# Designing a minibinder for the cell wall assembly regulator SMI1

The target is the cell wall assembly regulator SMI1 from Cytophagales, possibly a single domain of it.

Target sequence: MSLADSLARIETWLAAHAPRILRESLNPGAEPAMLDALETAVGRPLPADYRALYQRFDGLNENADNFGSFFYGISFLPSAQVTANYQYRASDAGVVSLTKALLAIKRDNALNPHWLRMGFDGSHVWLCLDLDPAPDGQYGQIILLDEENETAFVVADSVAGLLSEFALDLEENLYVLNPDALEDGDQYLSPVQAIDVVNWCLAERWQAVKDL

Starting binder: MTEKEIGYAVGKISQLYARINGKLPVEERIKILEEIIDFYEELFENLPEEAKSMYRRHVKILKKKLKRLKK

Folding the sequences together gives this model.
């Protein structure tokens, strides 16, 4: 499924089931110049599907009246925050090895600045665009980093793959509006346990990660 | 702040989130949320603005929830 098709399906679903996320929480698309500046700073090409996603939606607005969520019920970070994180990580000399990782992922430094932090649970789980995969991995693969469990795994082979699965999961009713967030006045998506990447130890979809 | 100190703070936050799971009395939820926010604010005292920006939205969400529960 193309990224454009996936975005259209996600937008249709949001308009029907969580319209405040679409209308209030998601930023308008980033200007191409902002993505060009990020690419220049990183020194590695941004995949076309990454650019296409951010040109449609520039993450979630921290100042919105509705605090929403996106893929896997986590924050979708604006380009300015992706860039700020890259700059912070690029200036940091630290090295933290992972205890568990797929062979597709370079496990020797979880602080790798070329893991562009594009999704965040607010605490210790990141979704990253991997611009420095291991030889068995794919440039532009989407990885989950769990800092508490020192674990990383591949969530999707590309941004297009990530958004295709998000569209399908929405349509298959694998997301609900979080009841506690509704009490706060927020439309906020939460995945069902079976697919919950943040709580991957309990998720049927991610059971193979336990064998790493 | 060092990677080890960040790791400790993240671990404490995760333990506090685990305690909120399930149905708790509102007073206990308030206490846990206050403790989580306190750990984030301590973390902020030691981070540059670039690193803080990723957490600001999340802290706003927690503060909104805390304000509702205290009403």
């Amino acid at each position: 499924m193309s990224l454009a098709d996936s975005l259209a399906r996600i937008e249709t679903w949001l308009a029907a089931h969580a319209p405040r996320i679409l209308r209030e929480s998601l930023n308008p698309g980033a200007e191409p110049a902002m993505l060009d500046a990020l690419e220049t700073a990183v020194g590695r090409p941004l995949p076309a599907d990454y650019r296409a996603l951010y040109q449609r939606f520039d993450g979630l607005n921290e100042n919105a009246d509705n605090f929403g969520s996106f893929f896997y019920g986590i924050s979708f970070l604006p380009s300015a925050q992706v860039t700020a994180n890259y700059q912070y990580r690029a200036s940091d000399a630290g090295v933290v090895s992972l205890t568990k990782a797929l062979l597709a992922i370079k496990r020797d430094n979880a602080l790798n600045p070329h893991w562009l932090r594009m999704g965040f649970d607010g605490s210790h789980v990141w979704l990253c665009l991997d611009l420095d995969p291991a030889p068995d991995g794919q440039y532009g693969q989407i990885i989950l980093l769990d800092e508490e469990n020192e674990t990383a795994f591949v969530v999707a082979d590309s941004v297009a793959g990530l958004l295709s699965e998000f569209a399908l999961d929405l349509e298959e009713n694998l997301y609900v509006l979080n009841p506690d967030a509704l009490e706060d006045g927020d439309q906020y998506l939460s995945p069902v346990q079976a697919i919950d990447v943040v709580n991957w130890c309990l998720a049927e979809r991610w059971q193979a990660v336990k064998d790493l | 702040m060092t990677e080890k100190e960040i790791g400790y703070a993240v671990g404490k936050i995760s333990q506090l989130y685990a305690r909120i799971n399930g149905k708790l009395p509102v007073e206990e939820r308030i206490k846990i949320l206050e403790e989580i926010i306190d750990f984030y604010e301590e973390l902020f005292e030691n981070l540059p603005e670039e690193a803080k920006s990723m957490y600001r939205r999340h802290v706003k969400i927690l503060k909104k929830k805390l304000k509702r529960l205290k009403k």

All structures and outcomes here are computed predictions, not measurements.

## Step 1: p.Tyr40Gln

Binder Tyr40, in helix 2, hydrogen-bonds to the backbone of target Gly122. What does p.Tyr40Gln do?

The variant ranks far lower than the starting design and has no reliable modeled placement. Glutamine can form hydrogen bonds, but may lack the reach and rigidity this one needs.

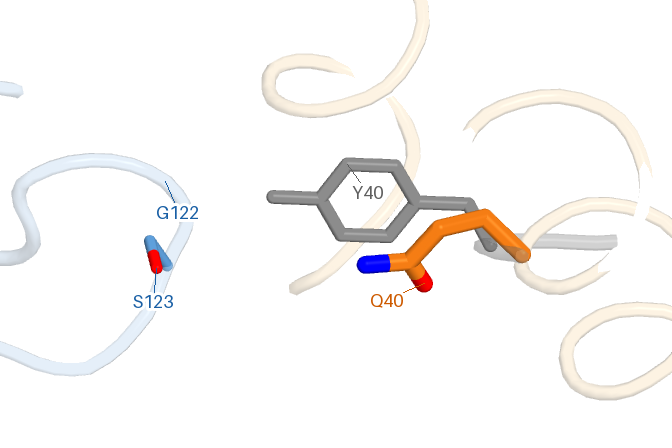
Binder p.Tyr40Gln near target Gly122 and Ser123, with the old side chain gray, the new one orange and target residues blue. Here and below, any dashes link polar atoms that lie close in one sampled model; the text goes by what most predictions agree on, which may be fewer bonds.

## Step 2: p.Pro48Glu

Binder Pro48, in the loop before helix 3, rests against target Tyr88. How does p.Pro48Glu fare?

It ranks far lower, and its position on the target becomes uncertain. A flexible, charged side chain probably suits the aromatic surface poorly, and proline may also brace the loop.

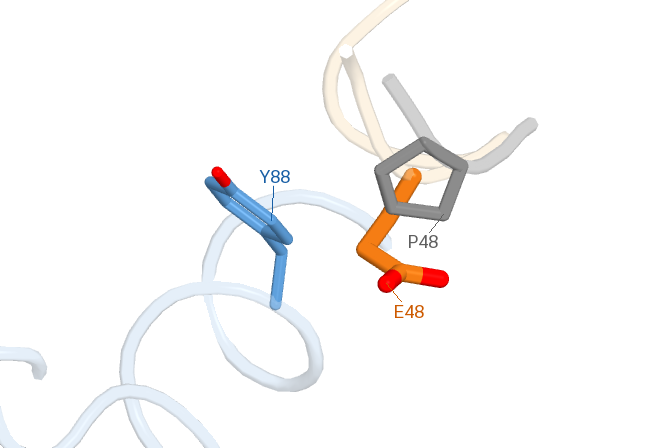
Binder p.Pro48Glu beside target Tyr88.

## Step 3: p.Tyr55Asn and p.Lys60Ser

In binder helix 3, Tyr55 contacts target Phe120, while Lys60 forms a salt bridge with target Glu62, hydrogen-bonds to Asn63 and touches Phe67. What follows from p.Tyr55Asn with p.Lys60Ser?

The pair ranks far lower, with no dependable complex. Losing the ring, the charge or both could be responsible.

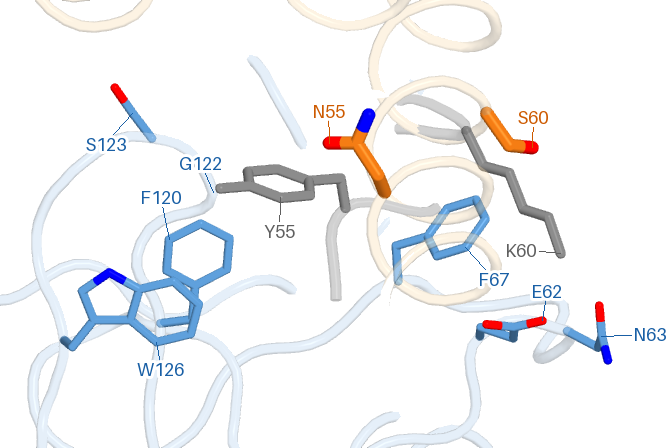
Binder p.Tyr55Asn and p.Lys60Ser with target Glu62, Asn63, Phe67 and Phe120.

## Step 4: p.Met54Pro

Binder Met54, early in helix 3, lies against target Asn85 and Trp126. What is the effect of p.Met54Pro?

The ranking holds about level, so the mutation is not kept. Pro54 touches target Phe120 and Trp126, while elsewhere binder Arg29 loses its salt bridge to target Asp180. Proline often disrupts helices, but is probably tolerated this near the start of one.

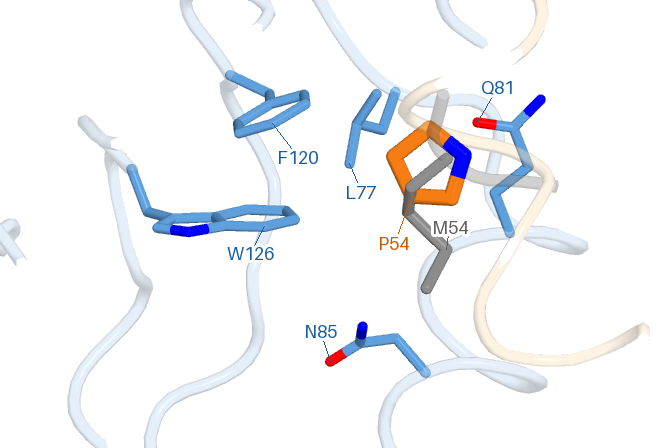
Binder p.Met54Pro among target Asn85, Phe120 and Trp126.

## Step 5: p.Val10Ile

Binder Val10, in helix 1, touches target His124. Does p.Val10Ile change the ranking?

It ranks about the same, and the starting design remains the best design so far. Ile10 reaches target Ser123 as well as His124, though binder Glu3 and Arg29 lose contacts. The site seems to accept either branched side chain.

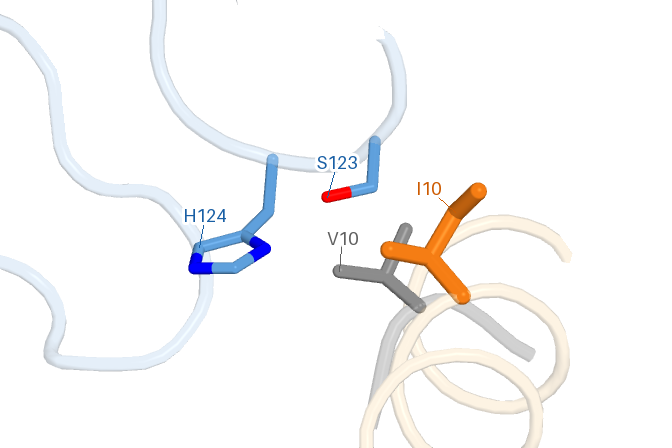
Binder p.Val10Ile beside target Ser123 and His124.

## Step 6: p.Ser53Pro and p.Arg68Gln

In binder helix 3, Ser53 only grazes target Glu62, Gln81 and Ala84, whereas Arg68 forms salt bridges with target Asp180, Glu183 and Asp184. Where do p.Ser53Pro and p.Arg68Gln leave the design?

They leave it ranked far lower and without a trustworthy placement. Removing a positive charge from that acidic cluster is a plausible cause, though the proline may contribute.

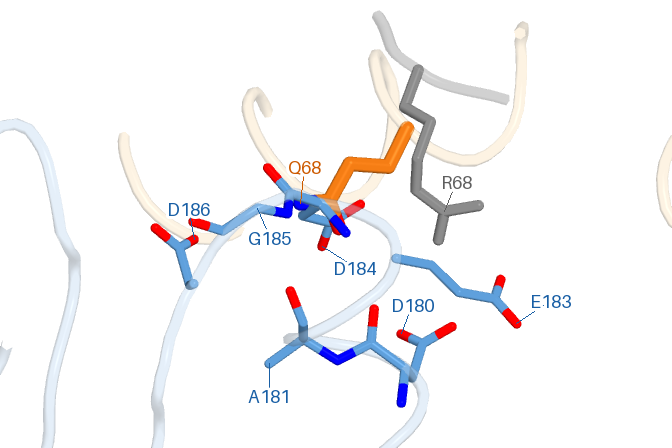
Binder p.Arg68Gln near target Asp180, Glu183 and Asp184.

## Step 7: p.Tyr55Trp and p.Arg68Thr

Binder Tyr55 meets target Phe120, and binder Arg68 pairs with the target's acidic cluster. How about p.Tyr55Trp with p.Arg68Thr?

This variant ranks far lower, its binding geometry unresolved. Both replacements of Arg68 remove its charge, suggesting a shared cause, but the bulkier tryptophan could also be at fault.

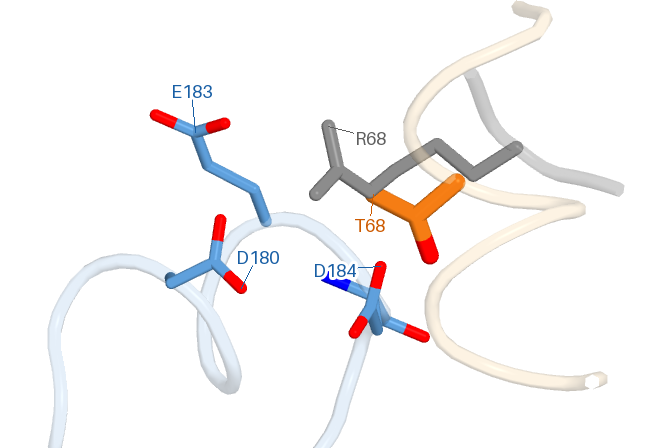
Binder p.Arg68Thr near target Asp180, Glu183 and Asp184.

## Step 8: p.His58Phe

Binder His58, midway along helix 3, touches target Gly122. What happens with p.His58Phe?

The variant ranks higher and becomes the best design so far. Phe58 sits against target Ser75, Phe120, Asp121 and Gly122, and binder Ile13 and Ser14 gain contacts with target Ser123 and His124, respectively. The larger, nonpolar ring probably fills this site more fully.

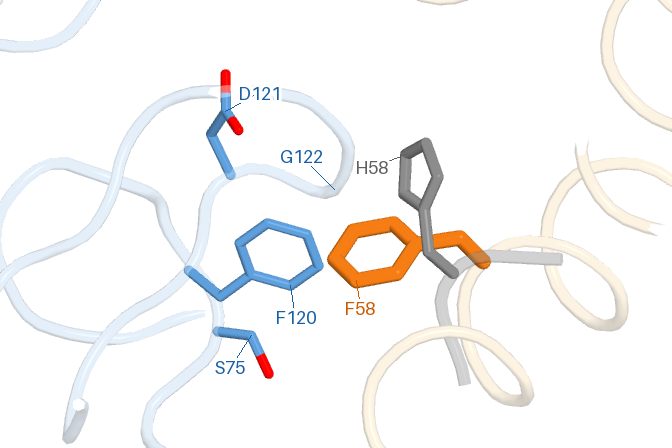
Binder p.His58Phe among target Ser75, Phe120, Asp121 and Gly122.

## Step 9: p.Ser14Asn and p.Leu47Ala

Binder Ser14, in helix 1, now hydrogen-bonds to target His124, and binder loop residue Leu47 brushes target Tyr88. What do p.Ser14Asn and p.Leu47Ala bring?

The result ranks far lower than the Phe58 design and cannot be placed with confidence. Asparagine may crowd the interface, or alanine may leave the loop poorly supported.

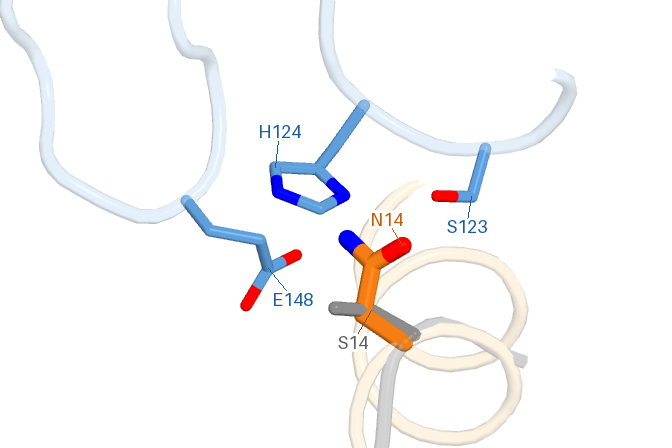
Binder p.Ser14Asn near target Ser123, His124 and Glu148.

## Step 10: p.Met54Leu and p.Lys65Ile

Binder Met54 contacts target Asn85, Phe120 and Trp126, while binder Lys65, further along helix 3, forms salt bridges with target Asp180 and Asp184. How do p.Met54Leu and p.Lys65Ile compare?

Together they rank far lower, and no convincing complex emerges. Since position 54 tolerated proline, the lost charge is the likelier cause, although leucine's branched shape might also fit badly.

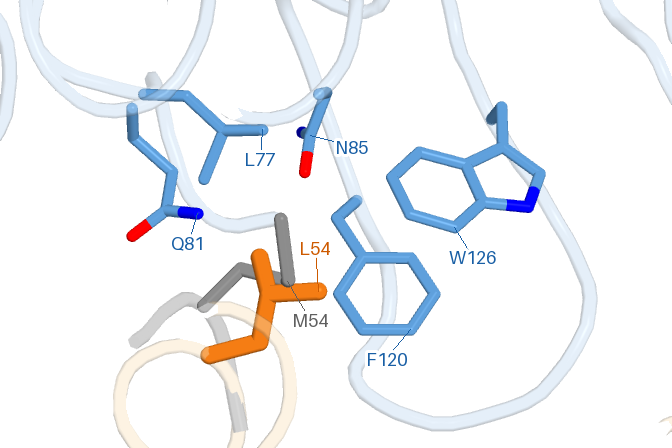
Binder p.Met54Leu among target Asn85, Phe120 and Trp126.

## Step 11: p.Arg29Gln

Binder Arg29, in helix 2, forms a salt bridge with target Asp180. What comes of p.Arg29Gln?

It ranks far lower. Gln29 makes no lasting contact with the target, and binder Lys60 loses its salt bridge to target Glu62. The Arg29 bridge disappeared harmlessly in steps 4 and 5, so a positive charge near the acidic patch may matter more than that particular pairing.

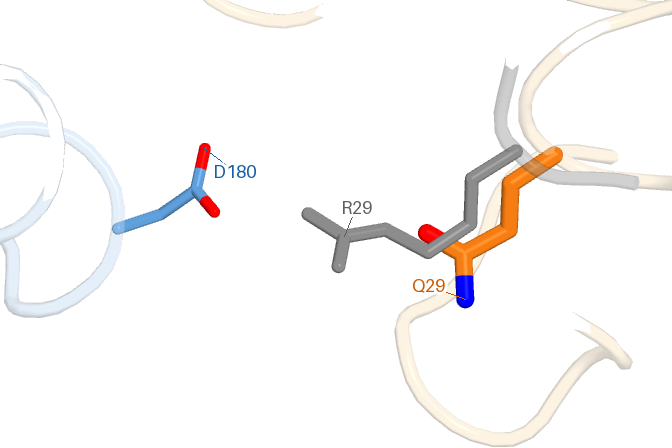
Binder p.Arg29Gln near target Asp180.

## Step 12: p.Leu47Tyr and p.Glu50Leu

Binder Leu47 lightly touches target Tyr88, and binder Glu50, at the start of helix 3, skims target Ala84. What is the outcome of p.Leu47Tyr with p.Glu50Leu?

The design ranks far lower, with its placement in doubt. Such slight original contacts do not explain the drop, though the binder's local shape may be disturbed.

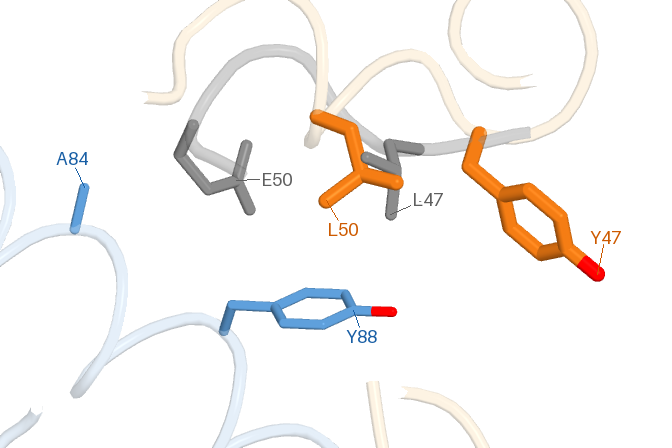
Binder p.Leu47Tyr and p.Glu50Leu near target Ala84 and Tyr88.

## Step 13: p.Phe58Tyr and p.Ile61Leu

Binder Phe58 lies against target Ser75 and Phe120 to Gly122, and binder Ile61, a helical turn later, touches target Phe67. Where do p.Phe58Tyr and p.Ile61Leu rank?

They rank lower, so Phe58 and Ile61 stay. Tyr58 hydrogen-bonds to target Ser75 and the Phe120 backbone, and Leu61 still meets target Phe67. However, binder Lys60 and Lys64 lose contact with Phe67, and Lys60 loses its salt bridge. Either mutation may shift the helix enough to outweigh the new hydrogen bonds.

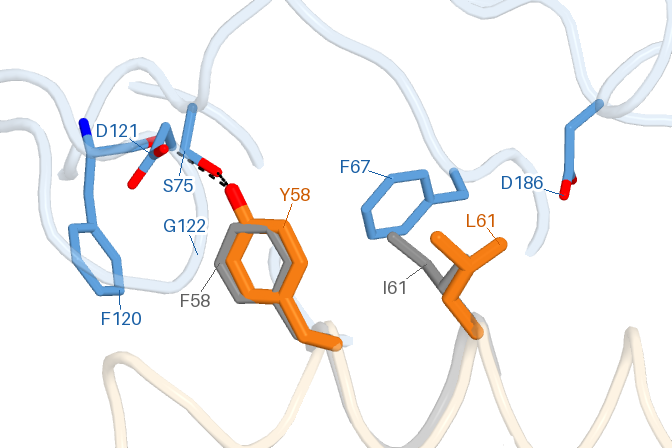
Binder p.Phe58Tyr and p.Ile61Leu with target Phe67, Ser75 and Phe120.

## Step 14: p.Glu3Arg and p.Gly11His

In binder helix 1, Glu3 sits near the similarly charged target Asp92, and Gly11 hardly reaches target Glu148. What do p.Glu3Arg and p.Gly11His do?

This pair ranks higher, and both join Phe58 in the best design so far. Arg3 forms a salt bridge with target Asp92, while His11 rests against target Glu148 and hydrogen-bonds to it. Turning repulsion into attraction and filling a gap could both help, but their contributions cannot be separated.

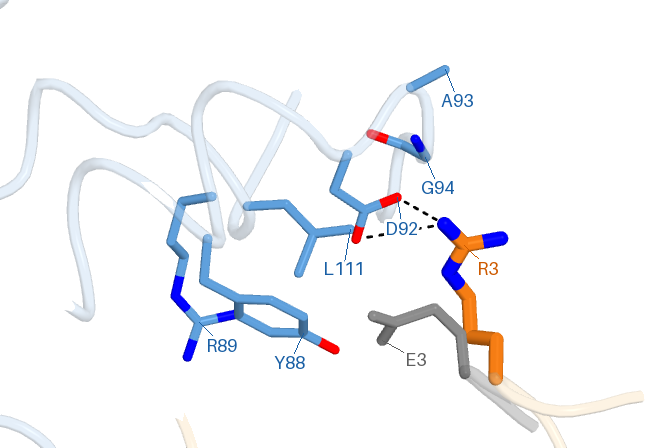
Binder p.Glu3Arg near target Asp92 and Leu111.

## Step 15: p.Arg29Lys

Binder Arg29 still pairs with target Asp180. How does p.Arg29Lys perform?

The ranking is essentially unchanged, and arginine stays. Lys29 makes the same salt bridge. Set beside the glutamine result, this suggests that the position needs a positive charge and that either side chain can supply it.

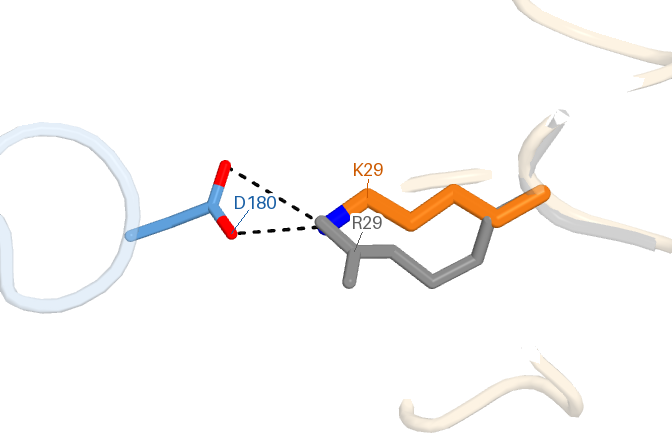
Binder p.Arg29Lys beside target Asp180.

## Step 16: p.Ser53Gly and p.Met54Pro

Binder Ser53 now contacts target Gln81, and binder Met54 touches target Asn85 and Trp126. What results from p.Ser53Gly with p.Met54Pro?

The variant ranks higher, and both mutations are kept. Gly53 makes only glancing contacts, Pro54 nestles against target Leu77, Phe120 and Trp126, and binder Tyr55 now reaches Trp126 too. Proline alone made little difference in step 4, so glycine may help it settle, though the mutations adopted since then could also matter.

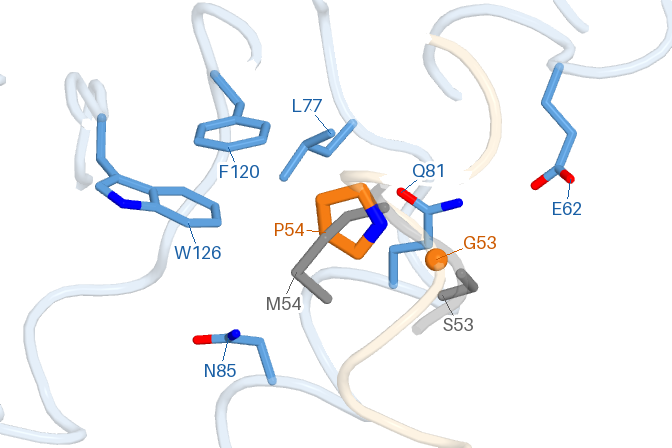
Binder p.Ser53Gly and p.Met54Pro with target Leu77, Gln81, Phe120 and Trp126.

## What this target wants from a binder

The best design overall carries p.Glu3Arg, p.Gly11His, p.Ser53Gly, p.Met54Pro and p.His58Phe. It ranks far higher than the starting design, and its interface is predicted with confidence.

Final binder: MTRKEIGYAVHKISQLYARINGKLPVEERIKILEEIIDFYEELFENLPEEAKGPYRRFVKILKKKLKRLKK

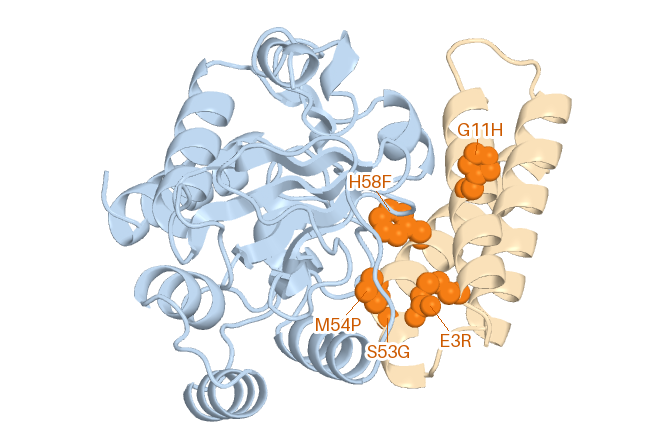
The final complex, with the target pale blue, the binder pale orange and side chains that differ from the start as orange spheres.

The predictions favor a nonpolar center on binder helix 3, with Pro54, Tyr55 and Phe58 covering the target surface around Phe120 and Trp126, and Ile61 against target Phe67. Phe58 is the only gain traced to a single mutation, while Pro54 is favored in the company of Gly53. Nearby, the predictions support keeping binder Tyr40 for its hydrogen bond to the target Gly122 backbone, and binder Pro48 against target Tyr88.

Around that center, they favor positive charges facing the target's acidic residues. Binder position 29 takes arginine or lysine opposite target Asp180. Binder Lys65 and Arg68 meet the same acidic patch, and binder Lys60 pairs with target Glu62, although these three were only changed alongside other mutations. On binder helix 1, Arg3 and His11 are favored together, facing target Asp92 and Glu148, and position 10 accepts valine or isoleucine.

The predictions argue against neutralizing the binder's positive interface residues, replacing Tyr40 with glutamine or putting a negative charge at position 48. They also urge caution at binder Leu47 and Tyr55, where both smaller and larger replacements appear only in pairs that rank far lower.